A binder at this site faces a mixed chemical problem: the mostly helical surface combines leucines and a tryptophan, which favor burial, with glutamines and charged groups, which need polar partners or water. The target is a Nif11-like leader peptide family natural product from Cyanophyceae, and the binder is an antibody Fv. All structures here are computed, and each gain or loss in binding is a model's assessment of the interface rather than a measurement.

Target sequence: MSVEAVNQFLQKVAEDQSLQTELASVLGTPNDRDLTTELAKQNGYDFTSEELWAEVQKRQAELTQKQEAGELEMSDEELEAVAGGVSPI

Starting design: VH: EVQLVESGGGLVQPGGSLRLSCAASGYTISKYGMHWVRQAPGKGLEWVGYNLDRLAITNYNEKFKGRFTISSDKSKNTAYLQMNSLRAEDTAVYYCSRGLGAKGFDYWGQGTLVTVSS VL: DIQMTQSPSSLSASVGDRVTITCRASQAISSYLAWYQQKPGKAPKLLIYSASSLATGVPSRFSGSGSGTDFTLTISSLQPEDFATYYCQELYNSSTTFGQGTKVEIK

Folding the sequences together gives this model.
């Protein structure tokens, strides 16, 4: 139920550019976890800061896994092109 | 000062894959939307999608969903566009841009050219 | 998706002319409209956001107006550096859309 509200809020942010503008003034401030949760409440989404940030962390892990899977689909020629442009240390 | 620098463009065969990078400096990418916009030679601007890293949000132009993946790495202050199953019509200059939601895209990189050709 | 139609597709003008470019949305978008300037070989530059608000560092000869479906970018006295292609962008829908562009050429 609370996870559903978090998911609905994150979907609304993805779709609502006016809400993204409001978030730009909040995100990255020292209290942004609590301020983001309060903004969500003002928009009709009831969850705790802990519930929001647990779901965010889960989604971050899923995105990382998807990015790594995408890299494994590259051909040998494409991998040589990428490697040739980078000099790792 | 805010700067965005794309890299990773080049020549690739149809059906191939390519990963573009957008290195940001002068601000922290995780708190703003990072958008990808492309422009085919002699054509207009086409929105690809965006990532808002702080909230783990991505959204895509439906035209590219399933073939393109947008992500970021906060530790490198860098956003990525992974493009798979490339086609000739994907040939374009690809820009990254910082989005302020309804206030538009205020900083843009120089673009990186992707050419999909046999 | 919202379609954004610019008029004209191109125009020729002289330095000092008043130039007007229009942008029409296929549905109402309130004032969620931006204008960009793009010179050959360069990235777009934000001129106007929220239909009428001037972006930082943009000369006051640029102005925007409109709400709903019909929007206008005006250059009150065209300067040599203003010859470029101009794009509108709707920022109402989740899948933001640009107009096809208007090329402003020197006469």
């Amino acid at each position: 139920m609370s996870v559903e509200a978090v998911n609905q809020f994150l979907q609304k942010v993805a779709e609502d550019q006016s809400l993204q503008t409001e978030l730009a003034s909040v995100l990255g401030t020292p209290n942004d976890r609590d301020l983001t949760t309060e903004l969500a409440k003002q928009n009709g989404y009831d969850f705790t800061s802990e519930e929001l940030w647990a779901e965010v962390q889960k989604r971050q892990a899923e995105l990382t896994q998807k990015q790594e899977a995408g890299e494994l689909e590259m051909s040998d020629e494409e991998l040589e092109a990428v490697a040739g442009g980078v000099s790792p240390i | 000062e805010v700067q965005l620098v794309e890299s990773g463009g080049g020549l690739v065969q149809p059906g191939g894959s390519l990963r573009l990078s957008c290195a940001a400096s002068g601000y922290t990418i995780s708190k703003y939307g990072m958008h990808w916009v492309r422009q085919a030679p002699g054509k207009g601007l086409e929105w690809v999608g965006y990532n808002l890293d702080r909230l783990a949000i991505t959204n895509y132009n439906e035209k590219f969903k399933g073939r393109f993946t947008i992500s970021s790495d906060k530790s490198k202050n860098t956003a990525y566009l992974q493009m798979n199953s490339l086609r000739a019509e994907d040939t374009a200059v690809y820009y990254c841009s910082r989005g302020l939601g309804a206030k538009g895209f205020d900083y843009w990189g120089q673009g990186t050219l992707v050419t999909v050709s046999s | 998706d919202i379609q954004m139609t610019q008029s004209p597709s191109s125009l020729s003008a002289s330095v000092g002319d008043r130039v007007t470019i229009t942008c029409r949305a296929s549905q109402a978008i309130s004032s969620y409209l931006a204008w960009y300037q793009q010179k050959p070989g360069k990235a777009p530059k934000l001129l106007i956001y929220s239909a009428s608000s001037l972006a930082t560092g943009v000369p006051s000869r640029f102005s925007g107006s409109g709400s709903g479906t019909d929007f206008t970018l005006t250059i009150s006295s065209l300067q040599p550096e203003d010859f470029a292609t101009y794009y509108c962008q709707e920022l109402y829908n989740s899948s933001t859309t640009f107009g096809q562009g208007t090329k402003v050429e020197i006469k």

Numbering is sequential along each chain. Binder residues are marked VH or VL; unmarked residues in contacts belong to the target. Each step alters the baseline, the best design so far.

## Step 1: VH 56 and 57

What does VH Ala56Met + Ile57Leu do in CDR-H2?

Prediction: The modelled interaction gets much weaker. VH Met56 adds target Leu63 to alanine's contacts with Arg59 and Gln60, while VH Leu57 still meets Leu10, Val13 and Ala14. However, the pose shifts, with VL Tyr32 reaching Ser18 and VH Ser71 losing its hydrogen bond to Gln67. Added bulk or altered branching may disturb the fit.

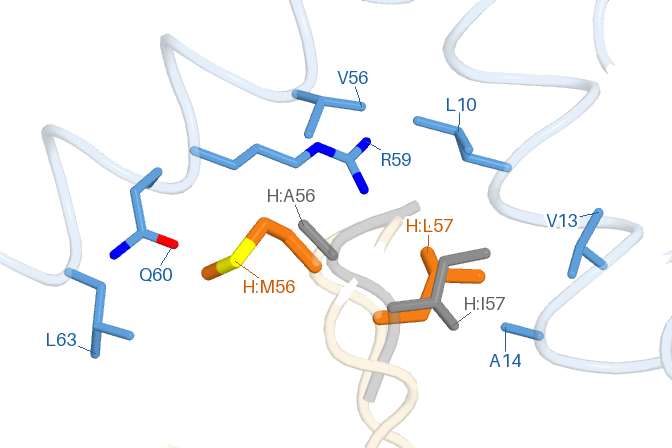
VH Ala56Met + Ile57Leu near target Leu10, Val13, Ala14, Arg59, Gln60 and Leu63, with old side chains gray, new ones orange and target residues blue. Dashes in these pictures mark polar contacts in a single prediction; the discussion ignores those that don't recur across predictions.

## Step 2: VH 101 and VL 91

How does VH Gly101His + VL Leu91Tyr fare in the CDR3 loops?

Prediction: Predicted binding is much weaker. VH Gly101 grazes target Gln17, Gln20 and Thr21, and VL Leu91 rests against Gln17. The variant cannot be placed reliably, so crowding by either ring is only a possibility.

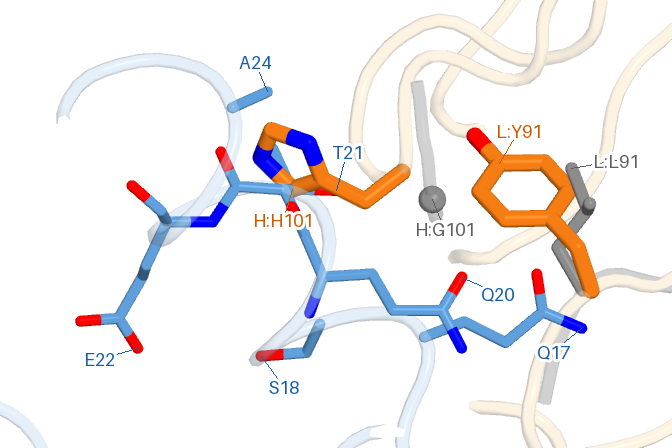
VH Gly101His + VL Leu91Tyr overlaid on the earlier pose, near target Gln17, Gln20 and Thr21.

## Step 3: VL 94

What follows from VL Ser94Gln in CDR-L3?

Prediction: This change is predicted to weaken binding greatly. Serine sits against target Glu15, whereas glutamine leaves the binding arrangement uncertain. The longer side chain may lack room.

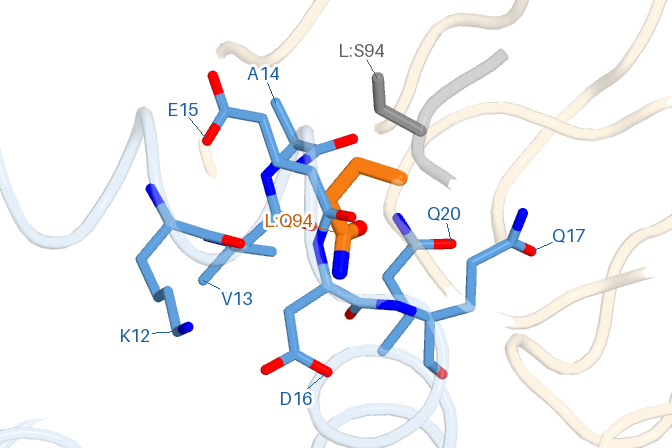
VL Ser94Gln overlaid on the earlier pose, near target Ala14, Glu15 and Asp16.

## Step 4: VL 96

What is the effect of VL Thr96Tyr in CDR-L3?

Prediction: The variant is predicted to bind worse. Threonine only brushes target Gln17; tyrosine lies against it and hydrogen-bonds to Gln17 and Gln20. VH Asn84 also gains contact with Glu73. These additions do not explain the decline.

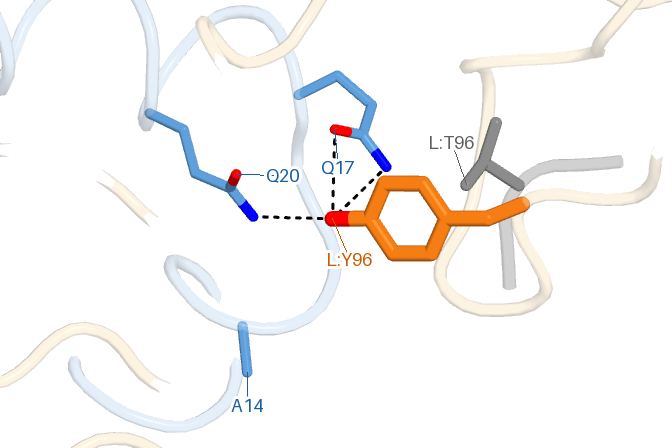
VL Thr96Tyr with target Ala14, Gln17 and Gln20.

## Step 5: VL 91

How does binding respond to VL Leu91Pro?

Prediction: The modelled interaction gets weaker. Proline keeps leucine's contact with target Gln17 and adds a backbone hydrogen bond to it, but VH Tyr32 loses Ala24. Proline's constrained backbone may alter how the loops sit.

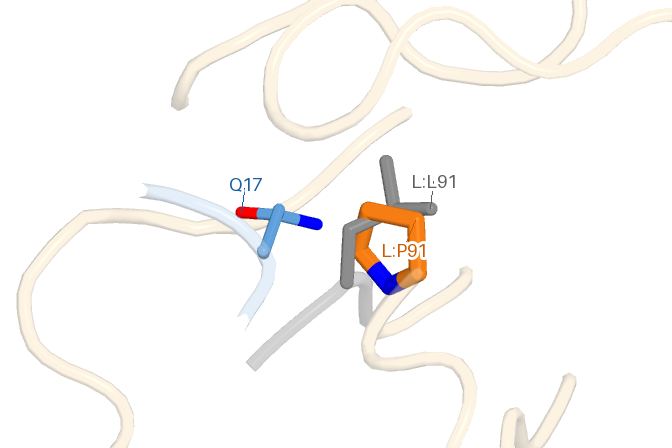
VL Leu91Pro beside target Gln17.

## Step 6: VH 32 and 55

What happens with VH Tyr32Asn + Leu55Val?

Prediction: Predicted binding is far weaker, and no dependable pose emerges. In the baseline, VH Tyr32 of CDR-H1 touches target Ala24, and VH Leu55 of CDR-H2 nestles among Leu10, Leu23, Leu27 and Trp53. Shortening either could sacrifice nonpolar packing.

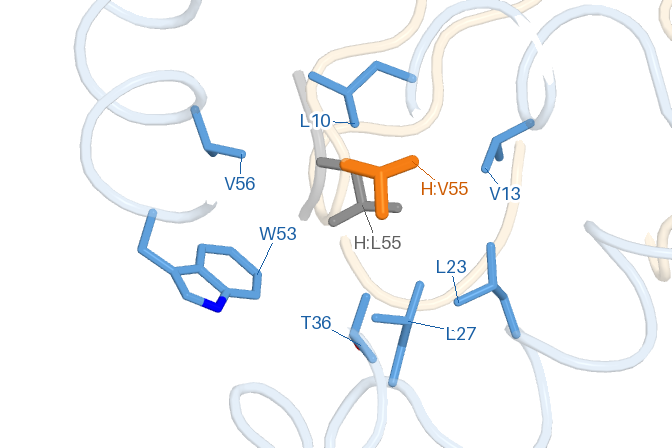
VH Leu55Val overlaid on the earlier pose, among target Leu10, Leu23, Leu27 and Trp53.

## Step 7: VH 31

What does VH Lys31Arg do in CDR-H1?

Prediction: The modelled interaction gets stronger. Lysine contacts target Leu27; arginine keeps that contact, reaches Gly28 and hydrogen-bonds to the Leu27 backbone. Charge is unchanged, so a closer fit to this target loop plausibly helps. VH Arg31 enters the baseline.

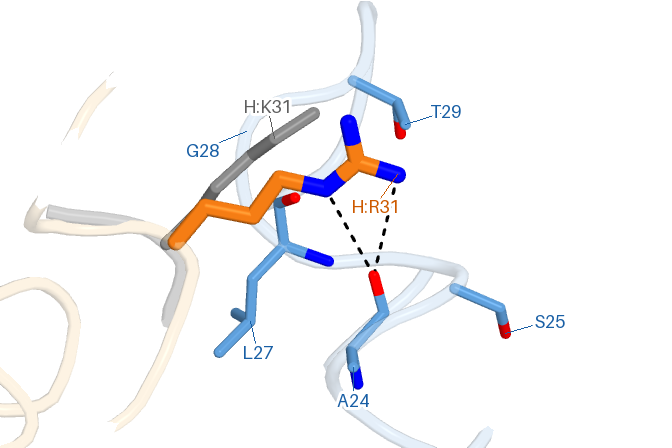
VH Lys31Arg beside target Leu27 and Gly28.

## Step 8: VH 50 and 59

How does VH Tyr50Trp + Asn59Phe fare in CDR-H2?

Prediction: The pair is predicted to bind much worse. Both original residues hydrogen-bond to the target Ala14 backbone, and VH Tyr50 also bonds to Gln20. The new rings touch the same partners without those bonds, the pose moves, and VH Leu55 loses Leu27. This patch seems to need polar groups.

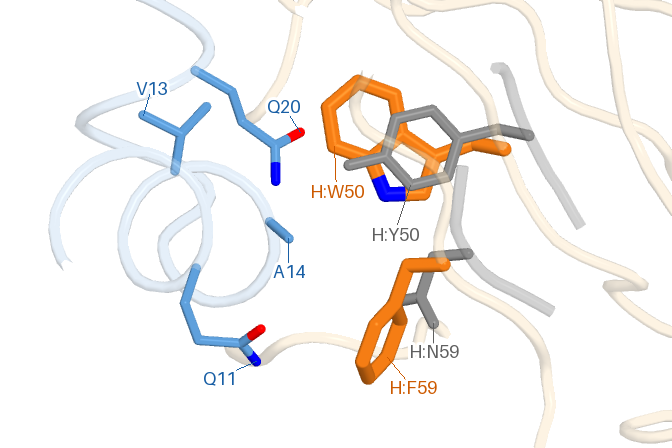
VH Tyr50Trp + Asn59Phe near target Ala14 and Gln20.

## Step 9: VH 102 and VL 92

What follows from VH Ala102Thr + VL Tyr92Gly in the CDR3 loops?

Prediction: Predicted binding is essentially unchanged. VH Thr102 gains contact with target Ser18 and another hydrogen bond to Thr21, but loses alanine's backbone bond to Gln17. VL Gly92 gives up tyrosine's faint touch on Gln17, and VH Arg31 loses its bond to Leu27. Gains and losses may cancel; the baseline stays.

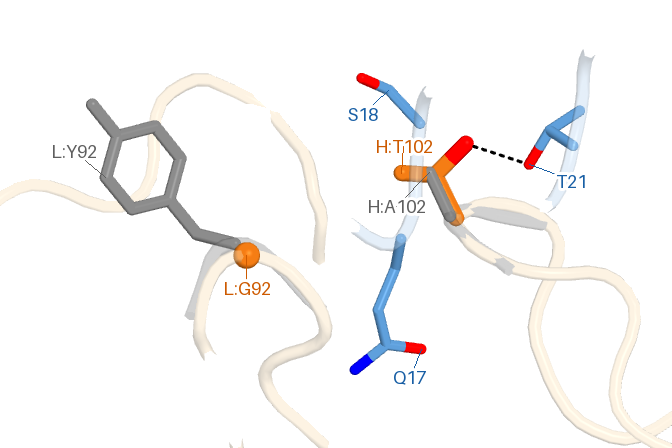
VH Ala102Thr + VL Tyr92Gly near target Gln17, Ser18 and Thr21.

## Step 10: VH 103

What is the effect of VH Lys103Asp in CDR-H3?

Prediction: The modelled interaction gets far weaker. Lysine lies against target Thr21, which the shorter aspartate scarcely reaches. Lost packing may matter, as may reversing the charge near a target that is acidic overall.

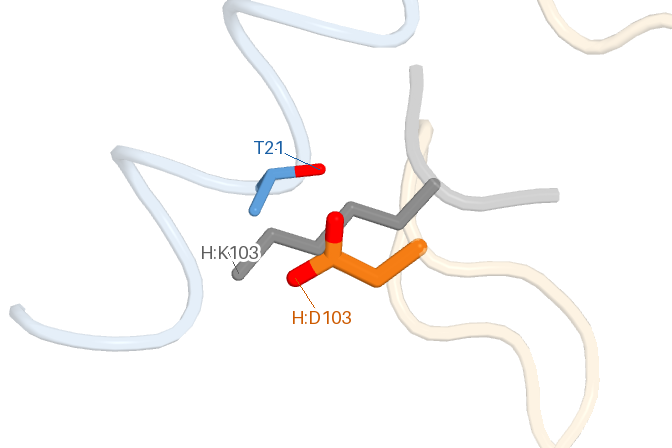
VH Lys103Asp beside target Thr21.

## Step 11: VH 57 and 102

How does binding respond to VH Ile57Val + Ala102Lys?

Prediction: The variant is predicted to bind much worse, and its placement is uncertain. Valine might cover less of isoleucine's patch on target Leu10, Val13 and Ala14. Lysine might crowd the spot where alanine's backbone bonds to Gln17 and Thr21. Neither effect is isolated.

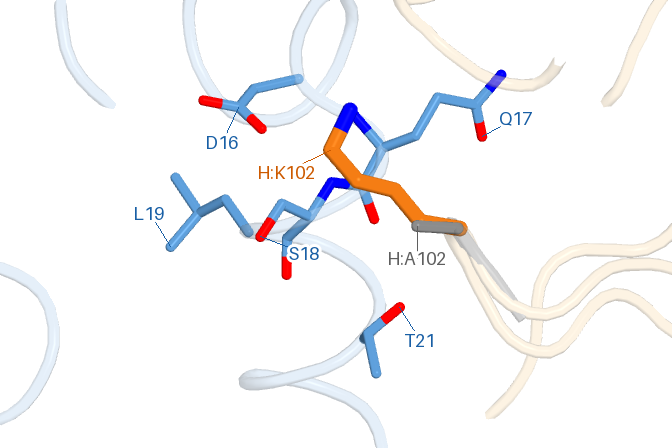
VH Ala102Lys overlaid on the earlier pose, near target Gln17, Ser18 and Thr21.

## Step 12: VH 54 and VL 91

What happens with VH Arg54Ala + VL Leu91Gln?

Prediction: Predicted binding is much weaker. In CDR-H2, arginine forms a salt bridge with target Asp32 and lies against Leu27 and Trp53, despite the like charge of nearby Arg33. Alanine loses the bridge and most of that packing, a likely cost.

VL Gln91 meets Gln17 more closely than leucine does. As the pose shifts, VH Leu100 gains contacts with Gln20 and Ala24, while VH Arg31, Tyr32 and Tyr50 each lose an interaction.

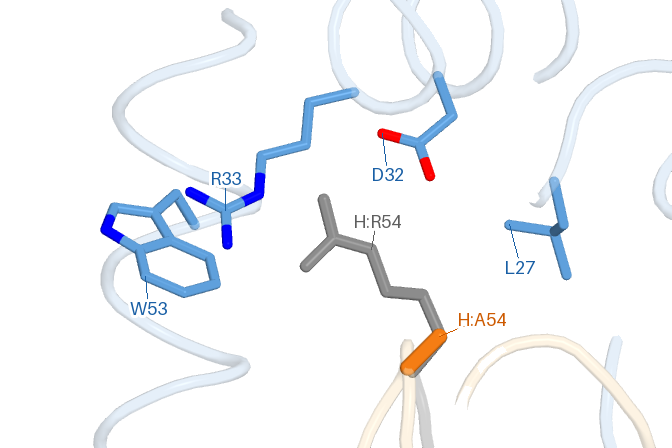
VH Arg54Ala with target Leu27, Asp32, Arg33 and Trp53.

## Step 13: VH 52

What does VH Leu52Ile do in CDR-H2?

Prediction: This change is predicted to weaken binding sharply. Leucine rests on target Leu27, while isoleucine meets polar Gln20 instead. Since the two are isomers, shape appears to matter beyond hydrophobicity.

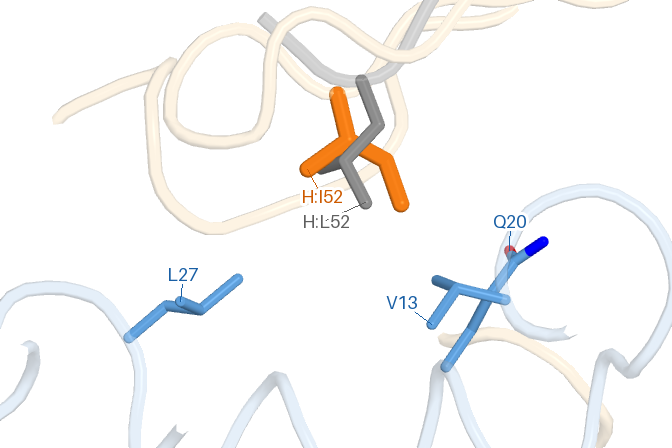
VH Leu52Ile with target Val13, Gln20 and Leu27.

## Step 14: VH 56 and 102

How does VH Ala56Asn + Ala102His fare?

Prediction: The modelled interaction gets much weaker, with no trustworthy pose. VH Ala56 fits against target Arg59 and Gln60, and VH Ala102 against Gln17. Either site may be too tight for its replacement.

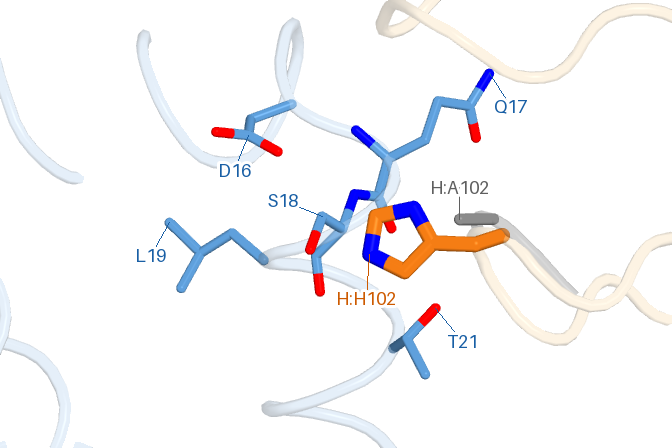
VH Ala102His overlaid on the earlier pose, near target Gln17, Ser18 and Thr21.

## Step 15: VH 31 and 52

What follows from VH Arg31Gln + Leu52Phe?

Prediction: The pair is predicted to bind far worse. VH Gln31 preserves arginine's contacts with target Leu27 and Gly28, including the hydrogen bond. VH Phe52 keeps Leu27 and adds Val13, but VH Leu55 loses Leu27. The ring may displace its neighbor, though glutamine could also contribute.

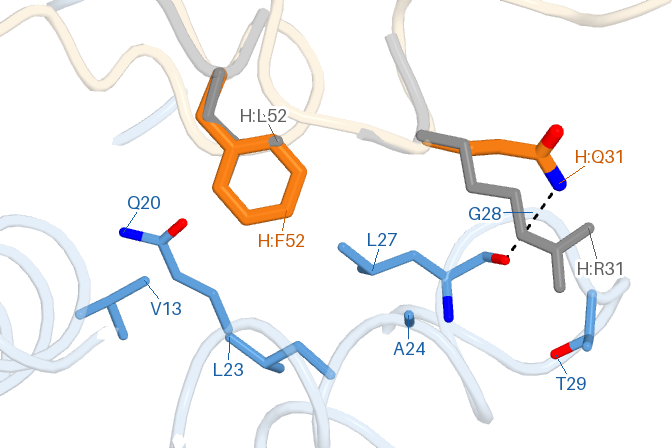
VH Arg31Gln + Leu52Phe near target Val13, Leu27 and Gly28.

## Step 16: VH 54 and VL 32

What is the effect of VH Arg54Thr + VL Tyr32Ser?

Prediction: Predicted binding is much weaker. Threonine only skims target Leu27, Asp32 and Val56, without arginine's salt bridge or Trp53 contact. VH Leu55 trades Trp53 for Leu23, and in CDR-L1, serine loses tyrosine's marginal contact with Ser18. As in step 12, arginine's reach and charge are probably missed.

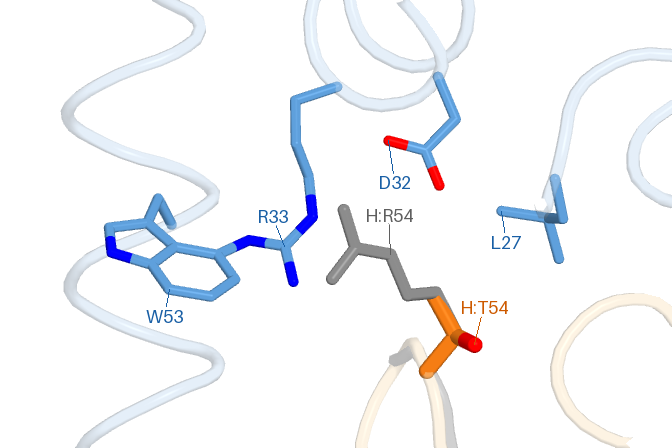
VH Arg54Thr with target Leu27, Asp32, Arg33 and Trp53.

## Step 17: VH 31 and VL 94

How does binding respond to VH Arg31Asn + VL Ser94Ala?

Prediction: The modelled interaction gets stronger. VH Asn31 stays against target Leu27 and Gly28 without arginine's hydrogen bond, VL Ala94 keeps serine's contact with Glu15, and VH Leu55 gains Leu23. Fuller nonpolar packing may help, but neither change can be credited alone. Both enter the baseline.

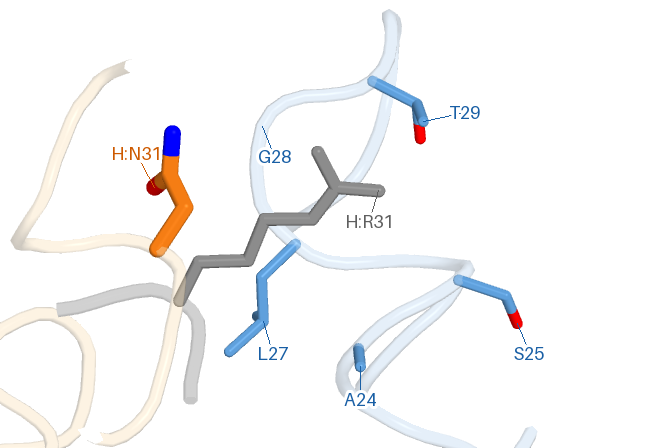
VH Arg31Asn beside target Leu27 and Gly28.

## What this target wants

The best design differs from the start by VH Lys31Asn + VL Ser94Ala. It is predicted to bind much better, with a confidently modelled interface.

Final design: VH: EVQLVESGGGLVQPGGSLRLSCAASGYTISNYGMHWVRQAPGKGLEWVGYNLDRLAITNYNEKFKGRFTISSDKSKNTAYLQMNSLRAEDTAVYYCSRGLGAKGFDYWGQGTLVTVSS VL: DIQMTQSPSSLSASVGDRVTITCRASQAISSYLAWYQQKPGKAPKLLIYSASSLATGVPSRFSGSGSGTDFTLTISSLQPEDFATYYCQELYNASTTFGQGTKVEIK

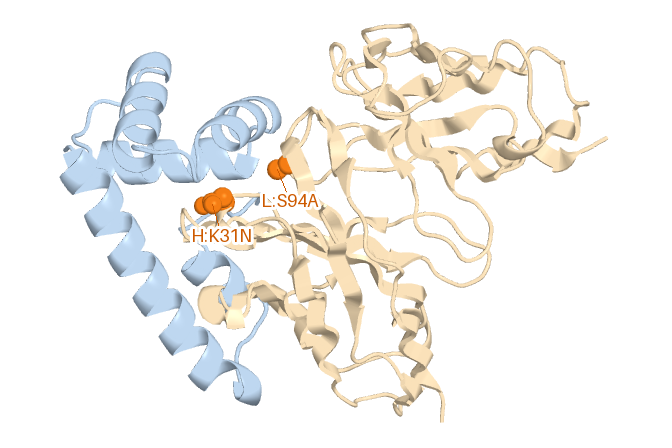
The final complex, with the target pale blue, the binder pale orange and side chains that differ from the start as orange spheres.

The predictions favor a closely fitted CDR-H2. VH Leu52, Leu55 and Ile57 cover the nonpolar patch formed by target Leu10, Val13, Ala14, Leu23, Leu27 and Trp53. Beside them, long, positive VH Arg54 reaches Asp32, while polar VH Tyr50 and Asn59 bond to the Ala14 backbone, with the tyrosine also engaging Gln20.

Around this core, they favor Asn or Arg at VH 31 against Leu27 and Gly28, VH Tyr32 against Ala24, and VH Lys103 against Thr21. Small side chains appear to suit VH 56, VH 102 and VL 94. Much of this evidence comes from paired changes, so individual preferences remain tentative.

The predictions argue against bulk at those small positions, reshaping the nonpolar core, removing its neighboring polar bonds, or placing aspartate at VH 103. Extra hydrogen bonds to target Gln17 from VL 91 or 96 bring no modelled benefit, so judge each new contact by the fit of the whole interface.